Client: This site asks a binder to cover exposed aromatic and aliphatic side chains while satisfying polar groups and a cysteine-rich patch flanked by opposite charges. It belongs to the DPH-type MB domain of diphthamide biosynthesis protein 4 from Yarrowia lipolytica.

The target sequence is: VFDLTELEEREDADGMFSWYKPCRCGEAGGYVLTEEHLENNEKYYEGVDVQFHEIVVQCGTCSLWITVQYG

The starting antibody Fv, numbered sequentially along each chain, is: VH: QVQLVESGGGVVQPGRSLRLSCAASGFTYYGLNEHWVRQAPGKGLEWVAVISGGGGNTYSVDSVKGRFTISRDNSKNTLFLQMNSLRAEDTAVYYCAKVFVDLLELQPELVWGQGTTVTVSS VL: QSVLTQPPSVSAAPGQKVTISCSGSSSSELLDEFSWYQQLPGTAPKLLIYDTDERASGIPDRFSGSKSGTSTTLGITGLQTGDEADYYCGTFDISKKEHVFGGGTKLTVL

Predicted complex (target, then binder):
Amino acid sequence: VFDLTELEEREDADGMFSWYKPCRCGEAGGYVLTEEHLENNEKYYEGVDVQFHEIVVQCGTCSLWITVQYG
Amino acid sequence: QVQLVESGGGVVQPGRSLRLSCAASGFTYYGLNEHWVRQAPGKGLEWVAVISGGGGNTYSVDSVKGRFTISRDNSKNTLFLQMNSLRAEDTAVYYCAKVFVDLLELQPELVWGQGTTVTVSS
Amino acid sequence: QSVLTQPPSVSAAPGQKVTISCSGSSSSELLDEFSWYQQLPGTAPKLLIYDTDERASGIPDRFSGSKSGTSTTLGITGLQTGDEADYYCGTFDISKKEHVFGGGTKLTVL
């Protein structure tokens, strides 16, 4: 499990953030989380009182996956 | 709980096109990769294409590059495979496969549809 | 031919154990995490093992995976007649950016 702060944060021209992590398959931006991914993940926590949220992220190329914690 | 249903298969002549659809019902997990896998009669599994959940990037097996295009309509929770310039060797059952995650265990489950049959014959 | 080589068939009696091998071509750059799939007659495949040795949800612990070098092995203990199926290994070809399956192994329980 990785914390969101362990991923490389990037800001696009519109001020939207994305988070990146290299995959061991060789893809430098293999794992990508966007604000939209996090926003959609929030609906699984509606009515649930927890300190942290977790999201599964797959490498878009090889489909290996990791868990990222945020909150 | 999650069901995938493929459609759009049929019998067509070489050189023609078909568009396959894969509709998901029930709970779906946003942002995961989605695949097409095919199986020719009496043969093994062959991966065809993937669309990434992270950025909409696509990848496909060399034998279909330039002919097949994978895409997704998130508003309808539907995966597509546009198949152009079909050849006899494309004859197969086509499956869609999507990864789903149990929120309690955070374990992946790969769910497959029932398959739709494409026959390319003159 | 696939870059992943499996025996075409294996057989064993009920209650016994069997292993199915899957060997990667040395000429290909393959991801060193493997998956295994079961396809019962007339049905769609299902995932048994991911990340080489992790069981998918609902898969009993008599199914196991391991690796050694460029090879992976599916193990099945306490063999049942309902295990009669085709079994496929899978991984990712890094240089081609393609997912790949082995040719499949037909398991007969007799």

Consultant: Every structure and binding effect we discuss is computed, not measured. Each variant builds on the baseline, the best design so far, and is compared with it.

Client: What do heavy-chain H35N and V101M do?

Consultant: Predicted binding is greatly reduced. The methionine reaches target I55 as well as V56, but heavy-chain F27, T28 and Y29 lose contacts with target Y44. That may be the cost, though neither mutation can be singled out.

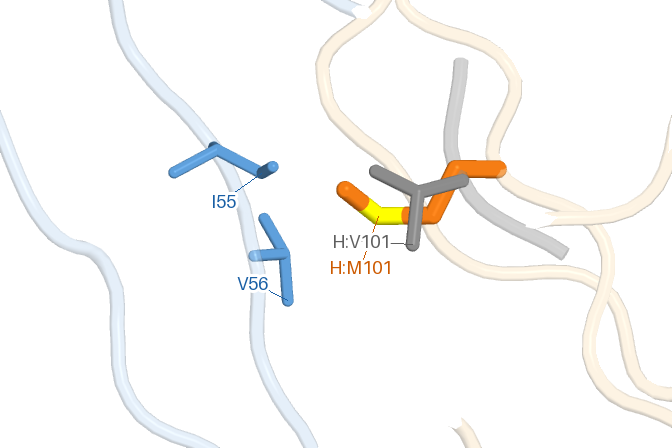
Heavy-chain V101M by target I55 and V56, with the old binder overlaid on the new pose (old side chain gray, new orange, target blue). Only one of the repeated predictions is pictured each time, with dashes for its possible hydrogen bonds; the text counts only contacts that most of the models share.

Client: And heavy-chain G54S with light-chain E54K and I94K?

Consultant: They are predicted to be neutral. The serine settles against target V32, light-chain K94 meets target C25 as isoleucine does, and light-chain position 54 stays off the interface.

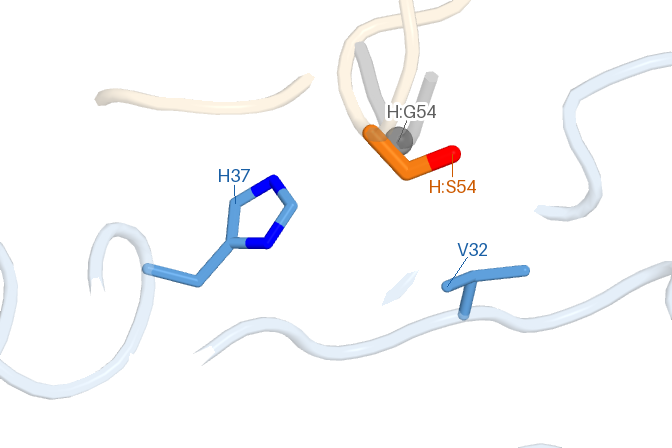
Heavy-chain G54S near target V32 and H37.

Client: What about heavy-chain Y29V and Y59H?

Consultant: This variant probably comes out behind in the prediction. Histidine preserves the contacts with target T61. Valine still touches target Y44 but, being short and without a hydroxyl, loses both packing and a backbone hydrogen bond at target V56.

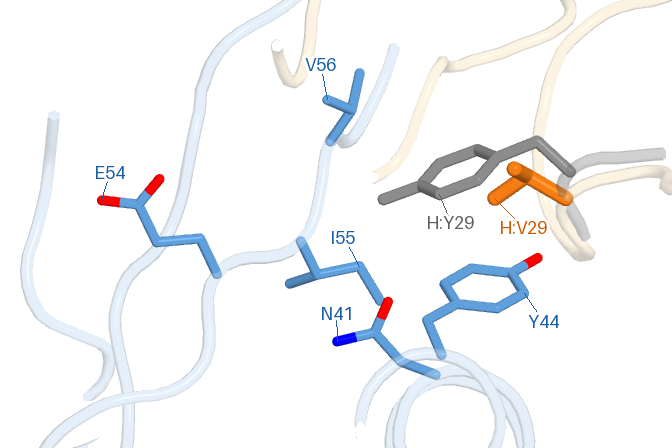
Heavy-chain Y29V near target Y44 and V56.

Client: Heavy-chain G31T, V99T and D102P?

Consultant: Predicted binding is essentially unchanged. Heavy-chain T99 rests against target Q58 like the similarly sized valine, and the other two new residues make no lasting contact.

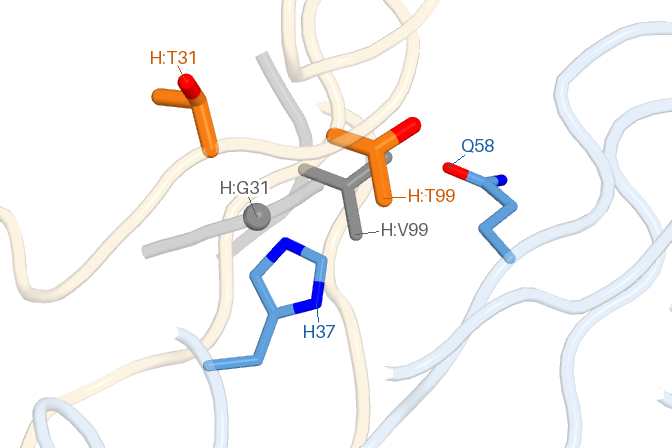
Heavy-chain V99T and G31T with target H37 and Q58.

Client: How about heavy-chain G31L and L103I with light-chain K97H?

Consultant: The modelled interface deteriorates. The histidine touches target A28 and T61 but gives up lysine's salt bridge to target E27, a plausible penalty for a mostly uncharged residue. Heavy-chain contacts around target Y44 also rearrange, so the cause is uncertain.

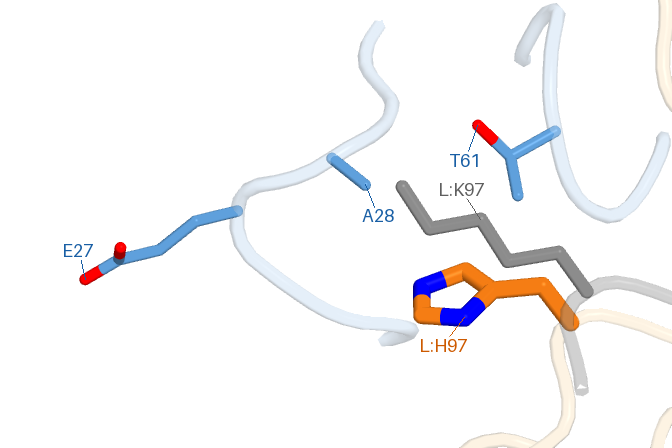
Light-chain K97H beside target E27, A28 and T61.

Client: Heavy-chain G31Q, Y59Q and P108Y?

Consultant: The prediction is about level. Heavy-chain Q31 hydrogen-bonds to the target V56 backbone, and heavy-chain Y108 to target W65. Contacts lost at target T61 and Y44 may offset those gains.

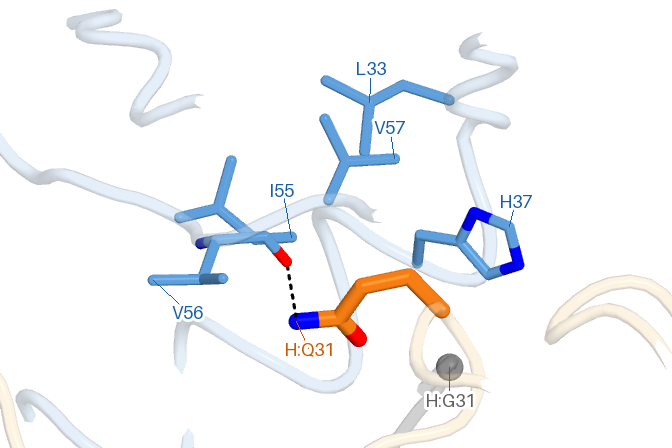
Heavy-chain G31Q among target H37, I55, V56 and V57.

Client: What happens with heavy-chain Y59N and light-chain H99N?

Consultant: The pair is predicted to be beneficial and enters the baseline. Both positions lose hydrogen bonds to target T61, while heavy-chain L106 and Q107 gain packing against target V56 and W65, respectively. The contacts do not clearly explain the improvement.

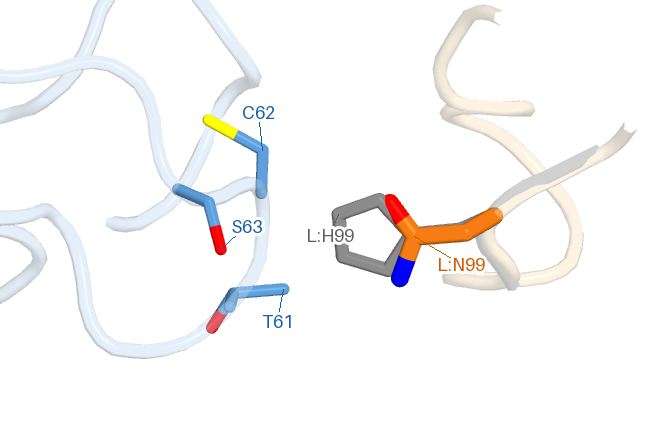
Light-chain H99N beside target T61, C62 and S63.

Client: And reversing one, heavy-chain N59Y, alongside light-chain A56P?

Consultant: Predicted binding is about the same, so neither is kept. Tyrosine regains its packing and hydrogen bond at target T61 without evident benefit, and the proline makes no stable contact.

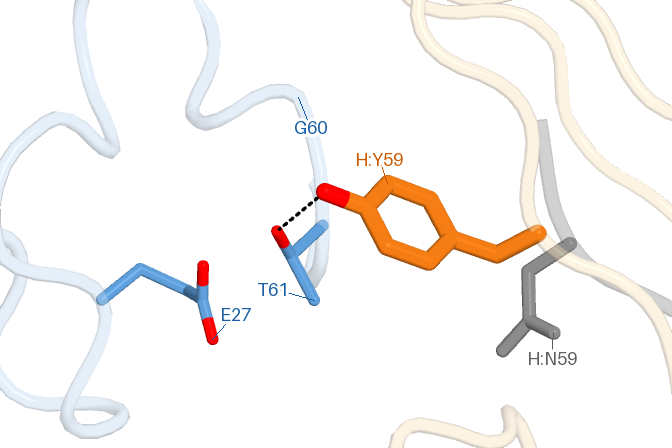
Heavy-chain N59Y near target E27, G60 and T61.

Client: Heavy-chain Y29L, L32V and Q107D?

Consultant: They are predicted to be strongly deleterious. Leucine cannot supply tyrosine's hydrogen bonds to target N41 and the V56 backbone, and only grazes target Y44. The shorter valine withdraws from target Q58, and the aspartate leaves target W65. Any of these losses could contribute.

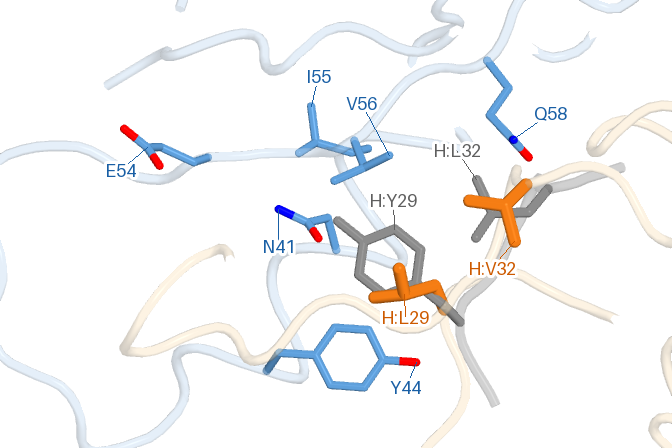
Heavy-chain Y29L and L32V with target N41, Y44, V56 and Q58.

Client: What of heavy-chain Y29I and N33S with light-chain E33N?

Consultant: This variant is predicted to bind more weakly. Isoleucine loses tyrosine's hold on target N41 and V56. Serine bonds to target Q58 but drops the hydrogen bonds to target C59 and S63, while the neutral light-chain asparagine forfeits a salt bridge to target R24.

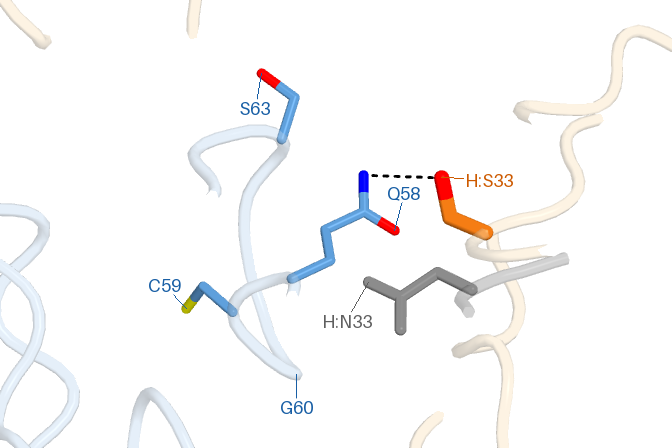
Heavy-chain N33S beside target Q58, C59 and S63.

Client: Heavy-chain F27V and T28Y with light-chain F92N?

Consultant: The modelled interface deteriorates sharply. Heavy-chain Y28 takes over contact with target Y44 from its neighbor, but heavy-chain Y29 disengages from target Y44 and V56. Light-chain N92 keeps only target C62, whereas the phenyl ring also covers target C25 and T61.

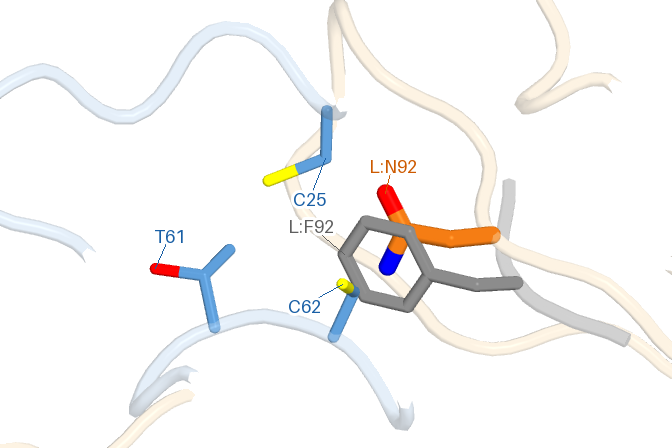
Light-chain F92N with target C25, T61 and C62.

Client: How do heavy-chain G31T, S52N and V99T fare?

Consultant: Together they are predicted to be neutral. All three form hydrogen bonds with target Q58, but heavy-chain Y30 loses target E36 and H37. New hydrogen bonds may also do little more than replace those made with water.

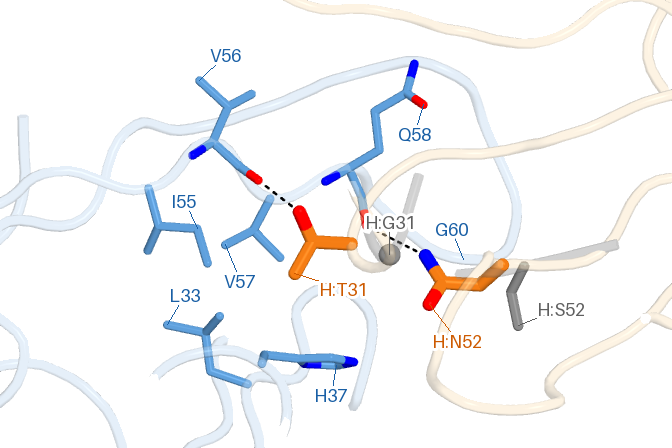
Heavy-chain G31T and S52N near target H37, V56, Q58 and G60.

Client: Heavy-chain L32S and H35S?

Consultant: This variant comes out far behind in the prediction. The original leucine lies against target Q58 and the histidine brushes target S63. Two small serines might leave the loop unsupported, but the new pose is too uncertain to interpret.

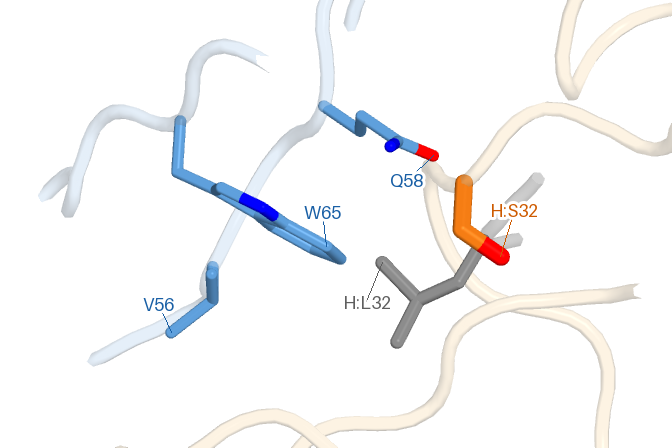
Heavy-chain L32S with target V56, Q58 and W65.

Client: And heavy-chain V99Q with light-chain D32W?

Consultant: Predicted binding is reduced. Glutamine adds hydrogen bonds to target Q58 and S63, but tryptophan finds nothing to replace aspartate's salt bridge with target R24. Heavy-chain Y29 also releases target V56, and these losses seem to outweigh the gains.

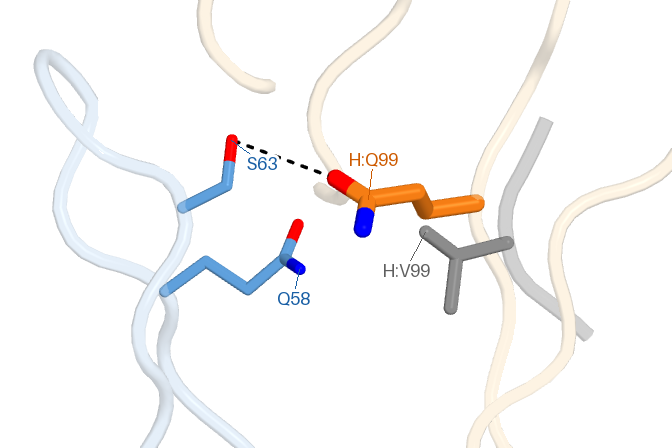
Heavy-chain V99Q beside target Q58 and S63.

Client: What about heavy-chain V99W with light-chain N99H?

Consultant: This variant is predicted to bind more tightly and becomes the baseline. Where valine only skims target Q58, the broad indole lies against target Q58 and W65. The restored histidine recovers the target T61 backbone hydrogen bond and C62 packing. Either or both could be responsible.

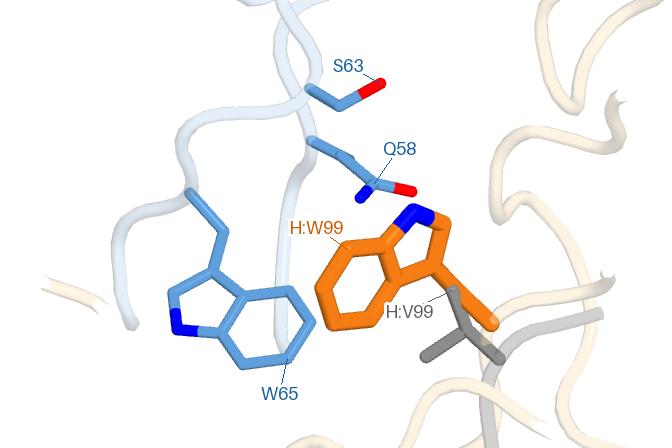
Heavy-chain V99W near target Q58, S63 and W65.

Client: Heavy-chain N59Y with light-chain I94K?

Consultant: Predicted binding is practically unchanged, and the baseline stands. Tyrosine engages target T61 again and lysine retains target C25, while heavy-chain W99 loses target W65.

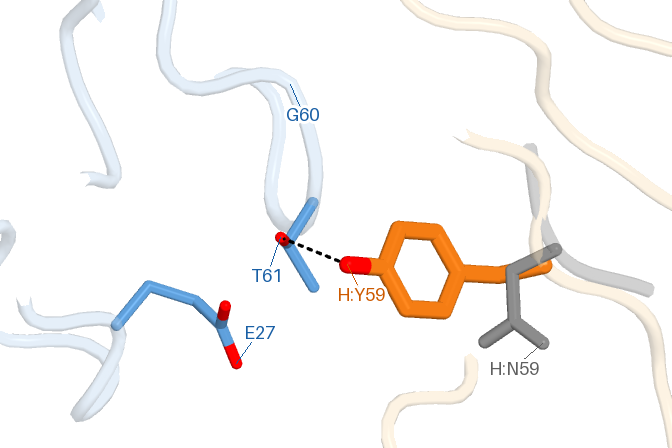
Heavy-chain N59Y beside target E27, G60 and T61.

Client: And heavy-chain N59Y and F100E with light-chain A56P?

Consultant: The modelled interface improves slightly, and all three are kept. Only the tyrosine makes steady contact, through packing and a hydrogen bond at target T61. Heavy-chain F100E might help indirectly, since the other two are neutral together on an earlier baseline, but no variant isolates it.

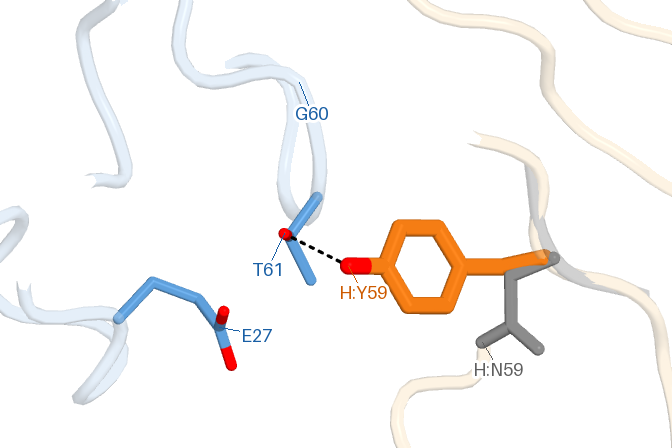
Heavy-chain N59Y with target E27, G60 and T61.

Client: Which design is best overall?

Consultant: That last one, which has a confidently modelled interface and comes out far ahead of the start in the prediction. After the reversions, its net mutations are heavy-chain V99W and F100E and light-chain A56P.

Its sequence is: VH: QVQLVESGGGVVQPGRSLRLSCAASGFTYYGLNEHWVRQAPGKGLEWVAVISGGGGNTYSVDSVKGRFTISRDNSKNTLFLQMNSLRAEDTAVYYCAKWEVDLLELQPELVWGQGTTVTVSS VL: QSVLTQPPSVSAAPGQKVTISCSGSSSSELLDEFSWYQQLPGTAPKLLIYDTDERPSGIPDRFSGSKSGTSTTLGITGLQTGDEADYYCGTFDISKKEHVFGGGTKLTVL

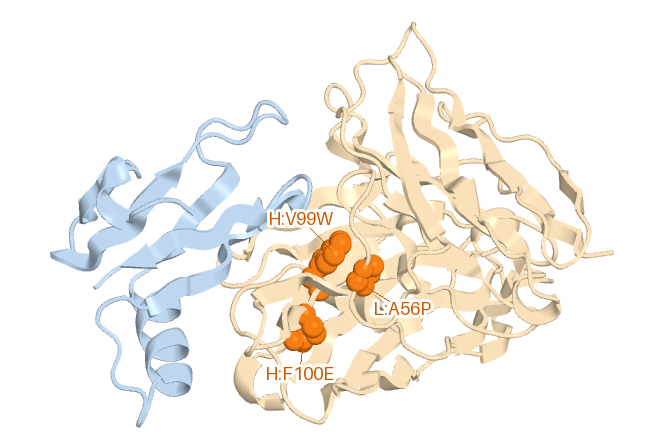
The whole final complex, with the target pale blue, the binder pale orange and side chains differing from the start as orange spheres.

Client: So what does this target want from a binder?

Consultant: The predictions favor aromatic cover with well-placed polar groups. Heavy-chain F27 and Y29 cover target Y44, with the tyrosine also bonding to the target V56 backbone, and heavy-chain Y30 bonds to target E36. Around target Q58, they favor bulk at heavy-chain L32 and W99, hydrogen bonding from heavy-chain N33, and heavy-chain H35 beside target S63.

At the cysteine patch, they favor aromatic light-chain F92 and complementary charges: acidic light-chain D32 and E33 for target R24, and basic light-chain K97 for target E27. Heavy-chain position 59 and light-chain position 94 appear more tolerant.

They argue against aliphatic replacements for heavy-chain Y29, smaller residues at heavy-chain L32 and H35 or light-chain F92, and removing the salt bridges. Extra hydrogen bonds alone promise little. Because the mutations come in groups, each of these preferences remains an inference.